# Mutating a nanobody against flagellar protein FliT

The target was flagellar protein FliT from Microvirga.

Target sequence: MTETTFENAVDEMLGRLDPIMLVIQQGGGEAALYSLQQQLIELMGLIERNPGIEAATGDLYAAAEALVIDRAASLQPMARKLRLLVEAHQRFRNQLSAARPLKPGHKGVWLHGNLRFAA

Starting nanobody, numbered sequentially rather than by an antibody scheme: QVQLQESGGGLVQAGDSLRLSCTTSGSISSSDVLGWFRQAPGEEREFGASIYGRDQTYYADSVKGRFTISRDNAKNTVYLQMNSLKAEDTAVYYCAAFVKKSRWSPLYDAYWGQGTQVTVSS

Predicted structure:
Amino acid sequence: MTETTFENAVDEMLGRLDPIMLVIQQGGGEAALYSLQQQLIELMGLIERNPGIEAATGDLYAAAEALVIDRAASLQPMARKLRLLVEAHQRFRNQLSAARPLKPGHKGVWLHGNLRFAA
Amino acid sequence: QVQLQESGGGLVQAGDSLRLSCTTSGSISSSDVLGWFRQAPGEEREFGASIYGRDQTYYADSVKGRFTISRDNAKNTVYLQMNSLKAEDTAVYYCAAFVKKSRWSPLYDAYWGQGTQVTVSS
């Protein structure tokens, strides 16, 4: 994969991810969380394994999951969890700036919480 | 700046259908998210439905299968088709536009309409 082709694919996937993140922030439920998971799995399938990106991806999903679950249960104010989600999203995007393409034929399994992927 | 105006609210019976419209003014792009929220008396505003692009839609569980969000870009209008209405759907319905601050940013500016009342009697 050329550098320009890889950058375009990542940009397109971020373009699909950003509206899902917005919906989760605005009160979206399990369907939006499922879509986030699927987009993160697909994106991680394009990149070379990197512990920083793996950690940031897991933290992002965990923050989104915590917000959606607690909101569905109507148990407490969500402002702190919303701030944590926004911060996790920013850290994820920052880590992605150092991403490298996954080599052809190489596969990896990234595990953090409920996330799993293969390239 | 984006301005939003809802219409189509009213008083209906349980089981009825109603279609809300929201006309947008100002620039709305394919990168922006449009949505419908609702607020019942004494409650916080809650998510109802959203649309991104042509058909990337999400719904609150309480309305899924009964409500359909759609848009007509030529008319700068977003719709909420509400079927099988229930008393618990009684609320002020707000149209919202979430405009991306830039194509590289995950951040959005939110714009809200004034709301339209929907009342569903049993």
């Amino acid at each position: 994969m050329t550098e320009t082709t890889f950058e375009n694919a990542v940009d397109e996937m971020l373009g699909r991810l950003d509206p899902i993140m917005l919906v989760i922030q605005q009160g979206g439920g399990e369907a939006a969380l499922y879509s986030l998971q699927q987009q993160l799995i697909e994106l991680m399938g394009l990149i070379e394994r990197n512990p920083g990106i793996e950690a940031a991806t897991g933290d992002l999903y965990a923050a989104a999951e915590a917000l959606v679950i607690d909101r569905a249960a109507s148990l407490q104010p969500m402002a702190r969890k919303l701030r944590l989600l926004v911060e996790a999203h920013q850290r994820f995007r920052n880590q992605l700036s150092a991403a490298r393409p996954l080599k052809p034929g190489h596969k990896g399994v990234w595990l953090h919480g409920n996330l799993r992927f293969a390239a | 700046q984006v301005q939003l105006q809802e219409s189509g609210g009213g008083l209906v019976q349980a089981g009825d259908s109603l279609r809300l419209s929201c006309t947008t003014s100002g620039s709305i792009s394919s990168s922006d998210v449009l949505g419908w929220f609702r607020q019942a008396p004494g409650e916080e505003r809650e998510f109802g439905a959203s649309i991104y692009g042509r058909d990337q839609t999400y719904y609150a569980d309480s309305v899924k299968g009964r409500f359909t969000i759609s848009r007509d870009n030529a008319k700068n209008t977003v719709y909420l088709q509400m079927n099988s209405l229930k008393a618990e759907d009684t609320a002020v319905y707000y149209c919202a536009a979430f405009v991306k601050k830039s194509r590289w940013s995950p951040l959005y500016d939110a714009y809200w309409g004034q709301g339209t009342q929907v009342t569903v009697s049993s």

All structures and binding effects described here were computed, not measured.

## Trial 1: Ala110Asp

Ala110, in the binder's CDR3 loop, had no stable contact with the target. The predicted affinity conferred by Ala110Asp exceeded that of the starting design, and this variant became the running best. Asp110 made no stable contact either, so the contacts did not explain the gain.

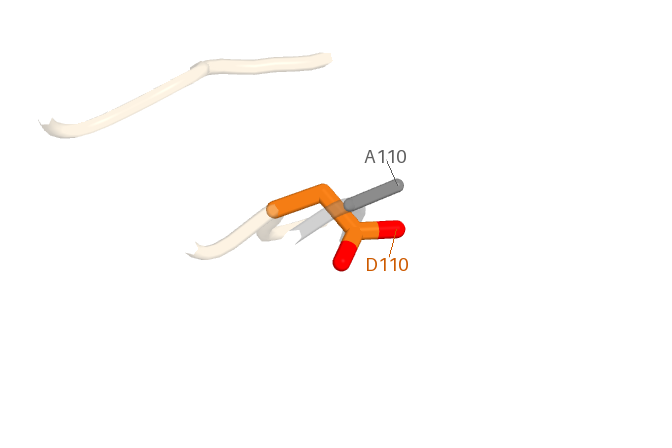
Ala110Asp, with the old side chain gray and the new one orange; target residues, blue in close-ups, are too distant to appear here. Only one of the repeated predictions is pictured each time, with dashes for its possible hydrogen bonds; some don't hold up in repeat predictions, and the text doesn't count them.

## Trial 2: Tyr58Leu and Phe98Ile

Binder Tyr58, in CDR2, lay against target Val23, Ala31, Ala32 and Ser35 and hydrogen-bonded to that serine. Binder Phe98, in CDR3, rested on target Leu22 and Gln26. The predicted consequence of Tyr58Leu with Phe98Ile was a large loss of binding, and neither was kept.

The variant could not be placed reliably on FliT. Leucine and isoleucine are hydrophobic but lack a broad aromatic face, so poorer packing was a plausible cause, at either position or both.

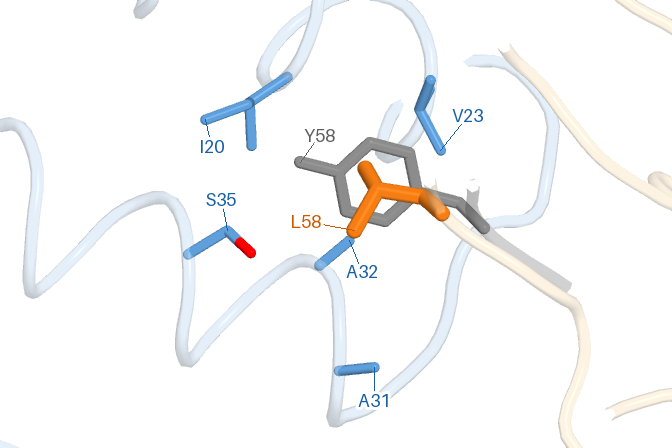
Tyr58Leu beside target Ile20, Val23, Ala31, Ala32 and Ser35.

## Trial 3: Ser31Asn

Binder Ser31, in CDR1, had no lasting contact with FliT. Ser31Asn was classified as roughly neutral for predicted affinity, and serine stayed. The longer asparagine also found no partner, which probably explained the lack of effect.

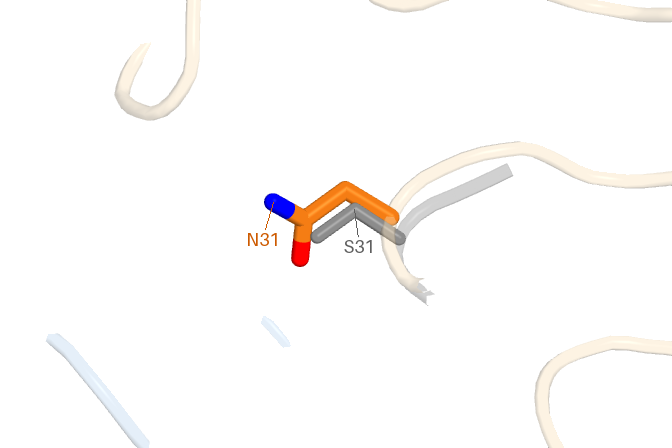
Ser31Asn, with no target residue near enough to draw.

## Trial 4: Lys100Asn

Binder Lys100, in CDR3, lay against target Asp18 and formed a salt bridge with it. For predicted binding, Lys100Asn was very harmful, and it was discarded. No dependable bound arrangement emerged. Asparagine is shorter than lysine and uncharged, so losing the salt bridge was the likely cause.

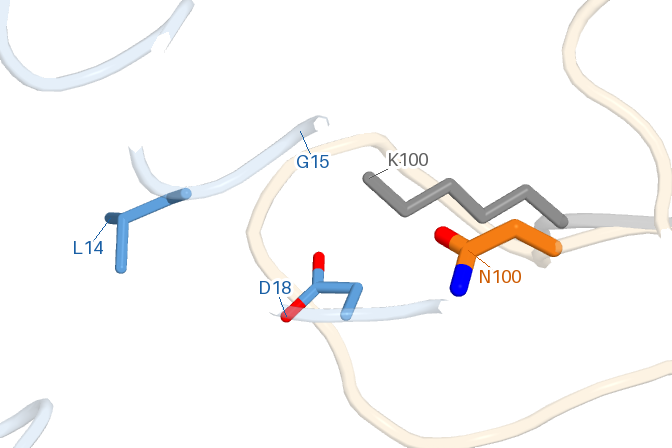
Lys100Asn laid onto the earlier design's pose, near target Leu14, Gly15 and Asp18.

## Trial 5: Tyr58Val

This mutation removed the CDR2 tyrosine that covered target Val23, Ala31, Ala32 and Ser35. The predicted affinity conferred by Tyr58Val trailed that of the running best, so tyrosine remained.

Val58 still touched target Val23 and Ala32 but lost Ala31 and Ser35, including the hydrogen bond. This patch seemed to suit a side chain that could span the nonpolar surface and also offer a polar group, although the trial did not separate those roles.

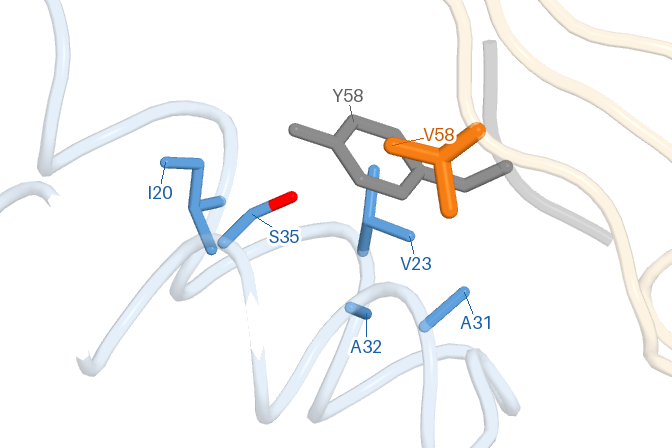
Tyr58Val beside target Ile20, Val23, Ala31, Ala32 and Ser35.

## Trial 6: Ser105Trp and Pro106Ser

In the binder's CDR3, Ser105 only grazed target Asp18 and Arg93, while Pro106 sat against target His89 and Arg93. Ser105Trp with Pro106Ser brought a large predicted loss in complex formation, and the pair was dropped.

Despite its size, Trp105 made the same glancing contacts, and Ser106 merely brushed target Asp18, His89 and Arg93. The loop may have settled less snugly, but this trial alone could not assign responsibility to either mutation.

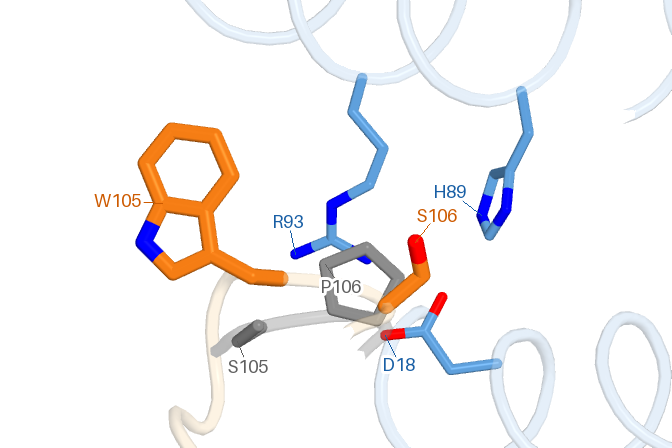
Ser105Trp and Pro106Ser near target Asp18, His89 and Arg93.

## Trial 7: Ser50Val and Tyr108Met

Binder Ser50, in CDR2, just reached target Val23, and binder Tyr108, in CDR3, leaned on target Leu22. The mutant carrying Ser50Val and Tyr108Met was predicted to be strongly affinity-reducing and was not kept.

Val50 now packed against target Val23, and Met108 still met target Leu22. Elsewhere, binder Lys100 lost its packing against target Asp18 and came near the positively charged target Arg93. Disturbance of that lysine may have outweighed the added hydrophobic contact.

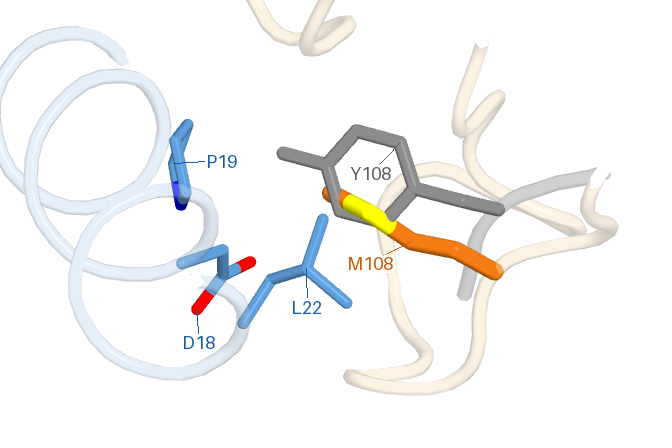
Tyr108Met beside target Asp18, Pro19 and Leu22.

## Trial 8: Ser50Trp and Pro106Asn

Binder Ser50 had only marginal contact with target Val23, whereas binder Pro106 rested on target His89 and Arg93. For modelled binding, Ser50Trp with Pro106Asn was highly detrimental, leaving the running best unchanged.

Trp50 reached target Leu22, Val23 and Gln26, and Asn106 kept proline's partners. However, the binder's framework residue Phe47 lost contact with target Gln26. The tryptophan may have gained its contacts by crowding a neighbour, though its effect was not isolated.

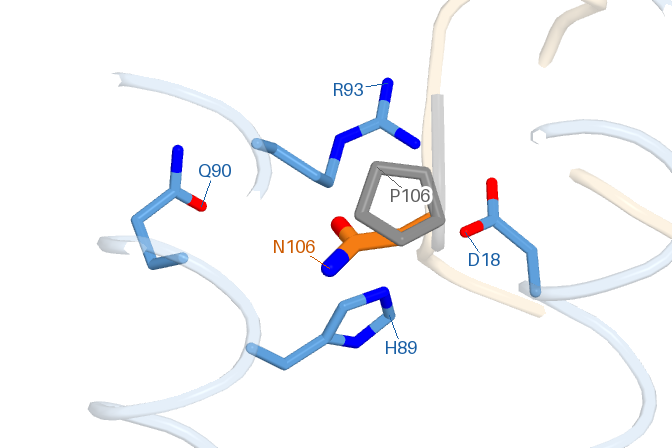
Pro106Asn near target Asp18, His89, Gln90 and Arg93.

## Trial 9: Ser50Gly and Phe98Thr

These mutations shortened binder Ser50, which skimmed target Val23, and binder Phe98, which covered target Leu22 and Gln26. The computed affinity conferred by Ser50Gly with Phe98Thr fell far below that of the running best, and both were discarded.

The position of the binder became uncertain. As in trial 2, this accompanied removal of the Phe98 ring, suggesting that it mattered, but both trials included a second mutation. Here glycine might also have loosened the backbone.

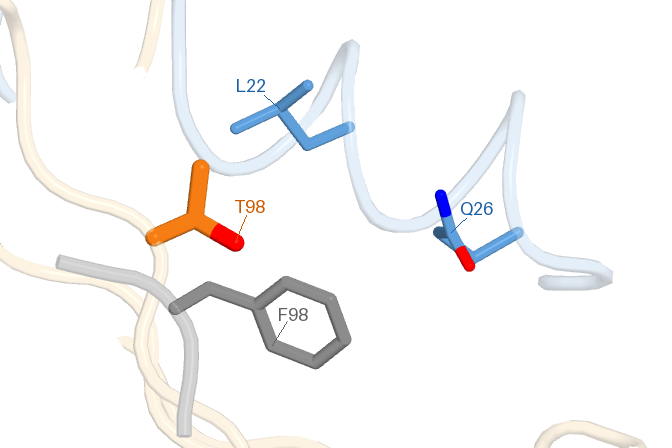
Phe98Thr beside target Leu22 and Gln26.

## Trial 10: Pro106Ser

Binder Pro106, which contacted target His89 and Arg93, was now mutated alone. Pro106Ser made little difference to predicted complex formation, and proline was retained.

Ser106 still packed against target Arg93, though no longer against His89, so the histidine contact appeared dispensable. The loss in trial 6 therefore probably arose from Ser105Trp, either alone or in combination with Pro106Ser.

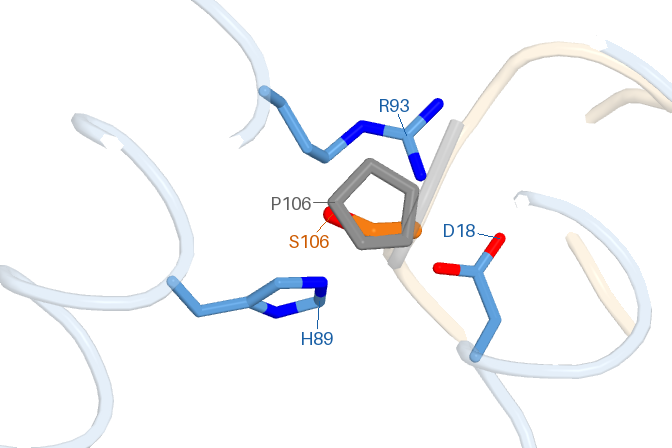
Pro106Ser near target Asp18, His89 and Arg93.

## Trial 11: Val33Tyr and Lys100Thr

Binder Val33, in CDR1, nestled against target Pro19 and Leu22, while binder Lys100 paired with target Asp18. The prediction classed Val33Tyr with Lys100Thr as strongly affinity-reducing, and neither was carried forward.

No reliable complex was obtained. Threonine cannot form the salt bridge, which in light of trial 4 could have accounted for the result. Whether tyrosine would fit at position 33 remained unresolved.

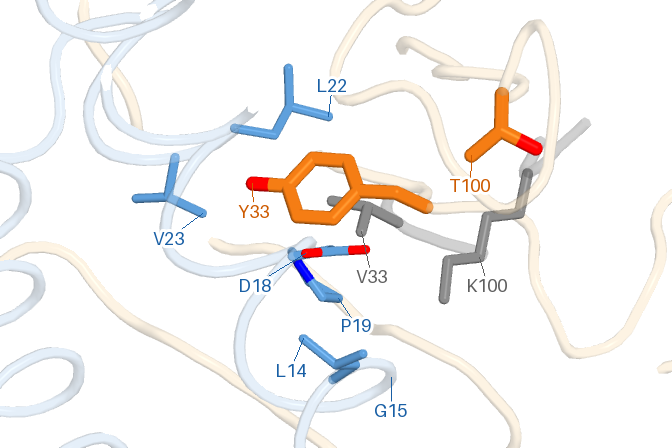
Val33Tyr and Lys100Thr near target Asp18, Pro19, Leu22 and Val23.

## Trial 12: Tyr52Ile and Trp104Tyr

Binder Tyr52, in CDR2, lay on target Pro19, and binder Trp104, in CDR3, made a backbone hydrogen bond to target Arg93. For predicted binding, Tyr52Ile with Trp104Tyr was beneficial, and both joined Ala110Asp in the running best.

Ile52 contacted target Pro19, Ile20 and Val23, a nonpolar patch that plausibly suited its branched hydrocarbon side chain. Tyr104 preserved the backbone bond and added packing against target Asp11. Binder Ser31 also gained a hydrogen bond to the backbone of target Gly15. This broader interface probably outweighed any repulsion from binder Lys100 moving near target Arg93, but neither mutation could be credited alone.

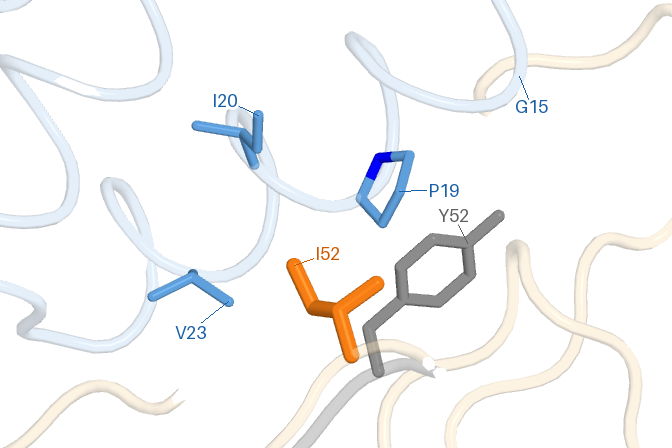
Tyr52Ile beside target Gly15, Pro19, Ile20 and Val23.

## Trial 13: Ser105Arg

Binder Ser105 still made only faint contact with target Asp18 and Arg93. The predicted affinity conferred by Ser105Arg roughly equalled that of the running best, so it was not adopted.

Arg105 just brushed target Arg93, while binder Pro106 gained packing against target Asp18 and His89 without evident benefit. The long, flexible arginine probably remained at the edge of the interface.

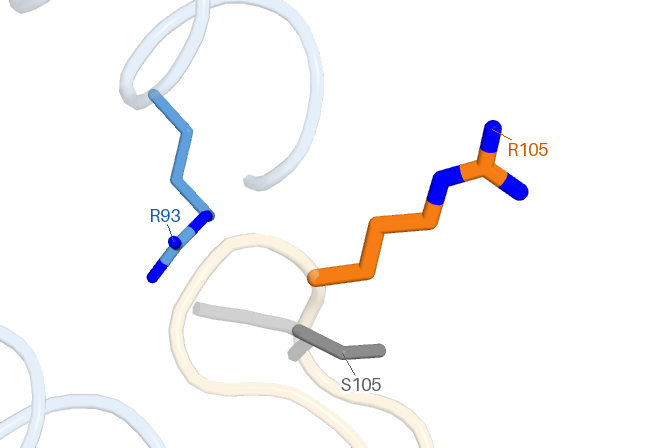
Ser105Arg near target Arg93.

## Trial 14: Pro106Gln and Tyr108Asp

In the running best, Pro106 touched target Arg93 and Tyr108 touched target Leu22. The computed consequence of Pro106Gln with Tyr108Asp was a large loss of binding, and the pair was rejected.

The variant had no well-defined placement on FliT. Position 106 had tolerated serine, so the likelier cause was Tyr108Asp, which replaced an aromatic ring beside a leucine with a charge that is costly to bury. A contribution from glutamine could not be excluded.

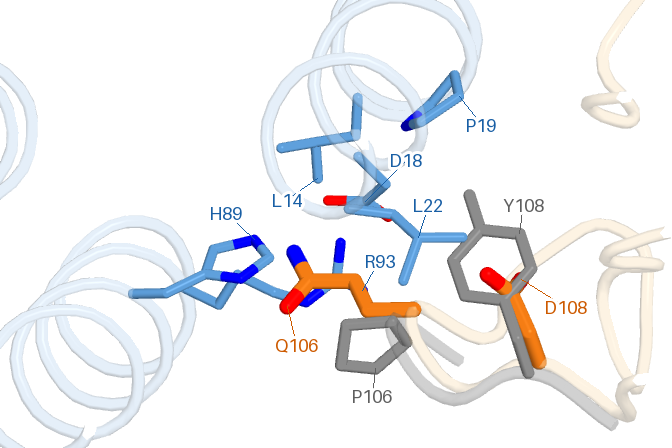
Pro106Gln and Tyr108Asp laid onto the earlier design's pose, near target Asp18, Leu22, His89 and Arg93.

## Trial 15: Ser105Phe

Binder Ser105, lightly touching target Asp18 and Arg93, was exchanged for an aromatic residue. Ser105Phe was classified as about neutral for predicted affinity, and serine stayed.

Phe105 scarcely reached target Arg93. Binder Arg103 gained a salt bridge with target Asp11 as binder Tyr104 lost its packing there, changes that may have cancelled out. Since arginine and phenylalanine were both tolerated, size alone was an incomplete explanation for trial 6, which involved tryptophan, a second mutation and an earlier design.

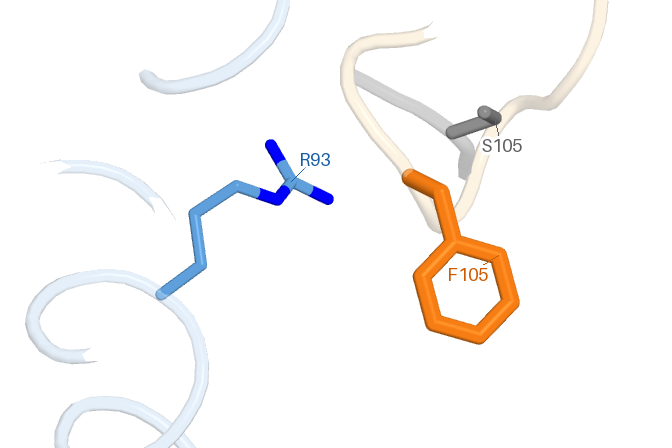
Ser105Phe near target Arg93.

## The final design

The overall best design came from trial 12 and carried Tyr52Ile, Trp104Tyr and Ala110Asp. Its predicted binding was far better than that of the starting nanobody, and its interface was modelled with confidence.

Final sequence: QVQLQESGGGLVQAGDSLRLSCTTSGSISSSDVLGWFRQAPGEEREFGASIIGRDQTYYADSVKGRFTISRDNAKNTVYLQMNSLKAEDTAVYYCAAFVKKSRYSPLYDDYWGQGTQVTVSS

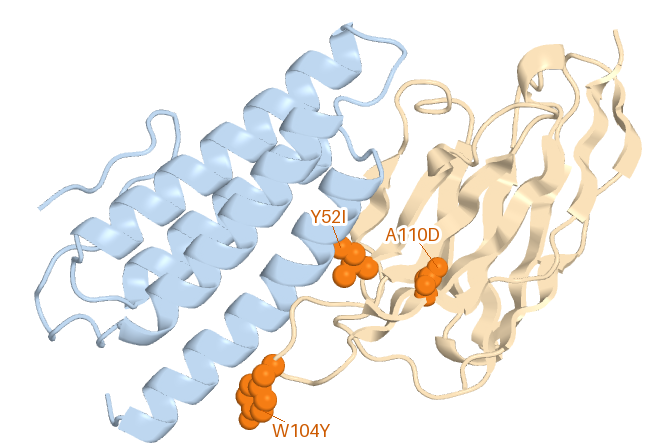
The whole final complex, with the target pale blue, the binder pale orange and the side chains that differ from the start as orange spheres.

## What FliT wants from a binder

The predictions favored hydrophobic coverage of the target helix bearing Pro19, Ile20, Leu22 and Val23. The binder supplied this with branched residues at Val33 and Ile52 and aromatic rings at Tyr58, Phe98 and Tyr108. Its framework residues Phe37 and Phe47 extended the coverage around target Gln26.

Single mutations gave the clearest support for a long, positive side chain at binder position 100, facing target Asp18, and for tyrosine at 58, reaching target Ser35. The predictions also favored Tyr104 together with Ile52, and Asp110 for reasons the contacts did not reveal. Binder positions 31, 105 and 106 tolerated the single substitutions tried but gained nothing from them.

The predictions argued against removing the binder's Lys100 charge or shrinking Tyr58. On the less certain evidence of paired mutations, they also favored keeping the rings at 98 and 108, leaving serine at 50 and avoiding tryptophan at 105.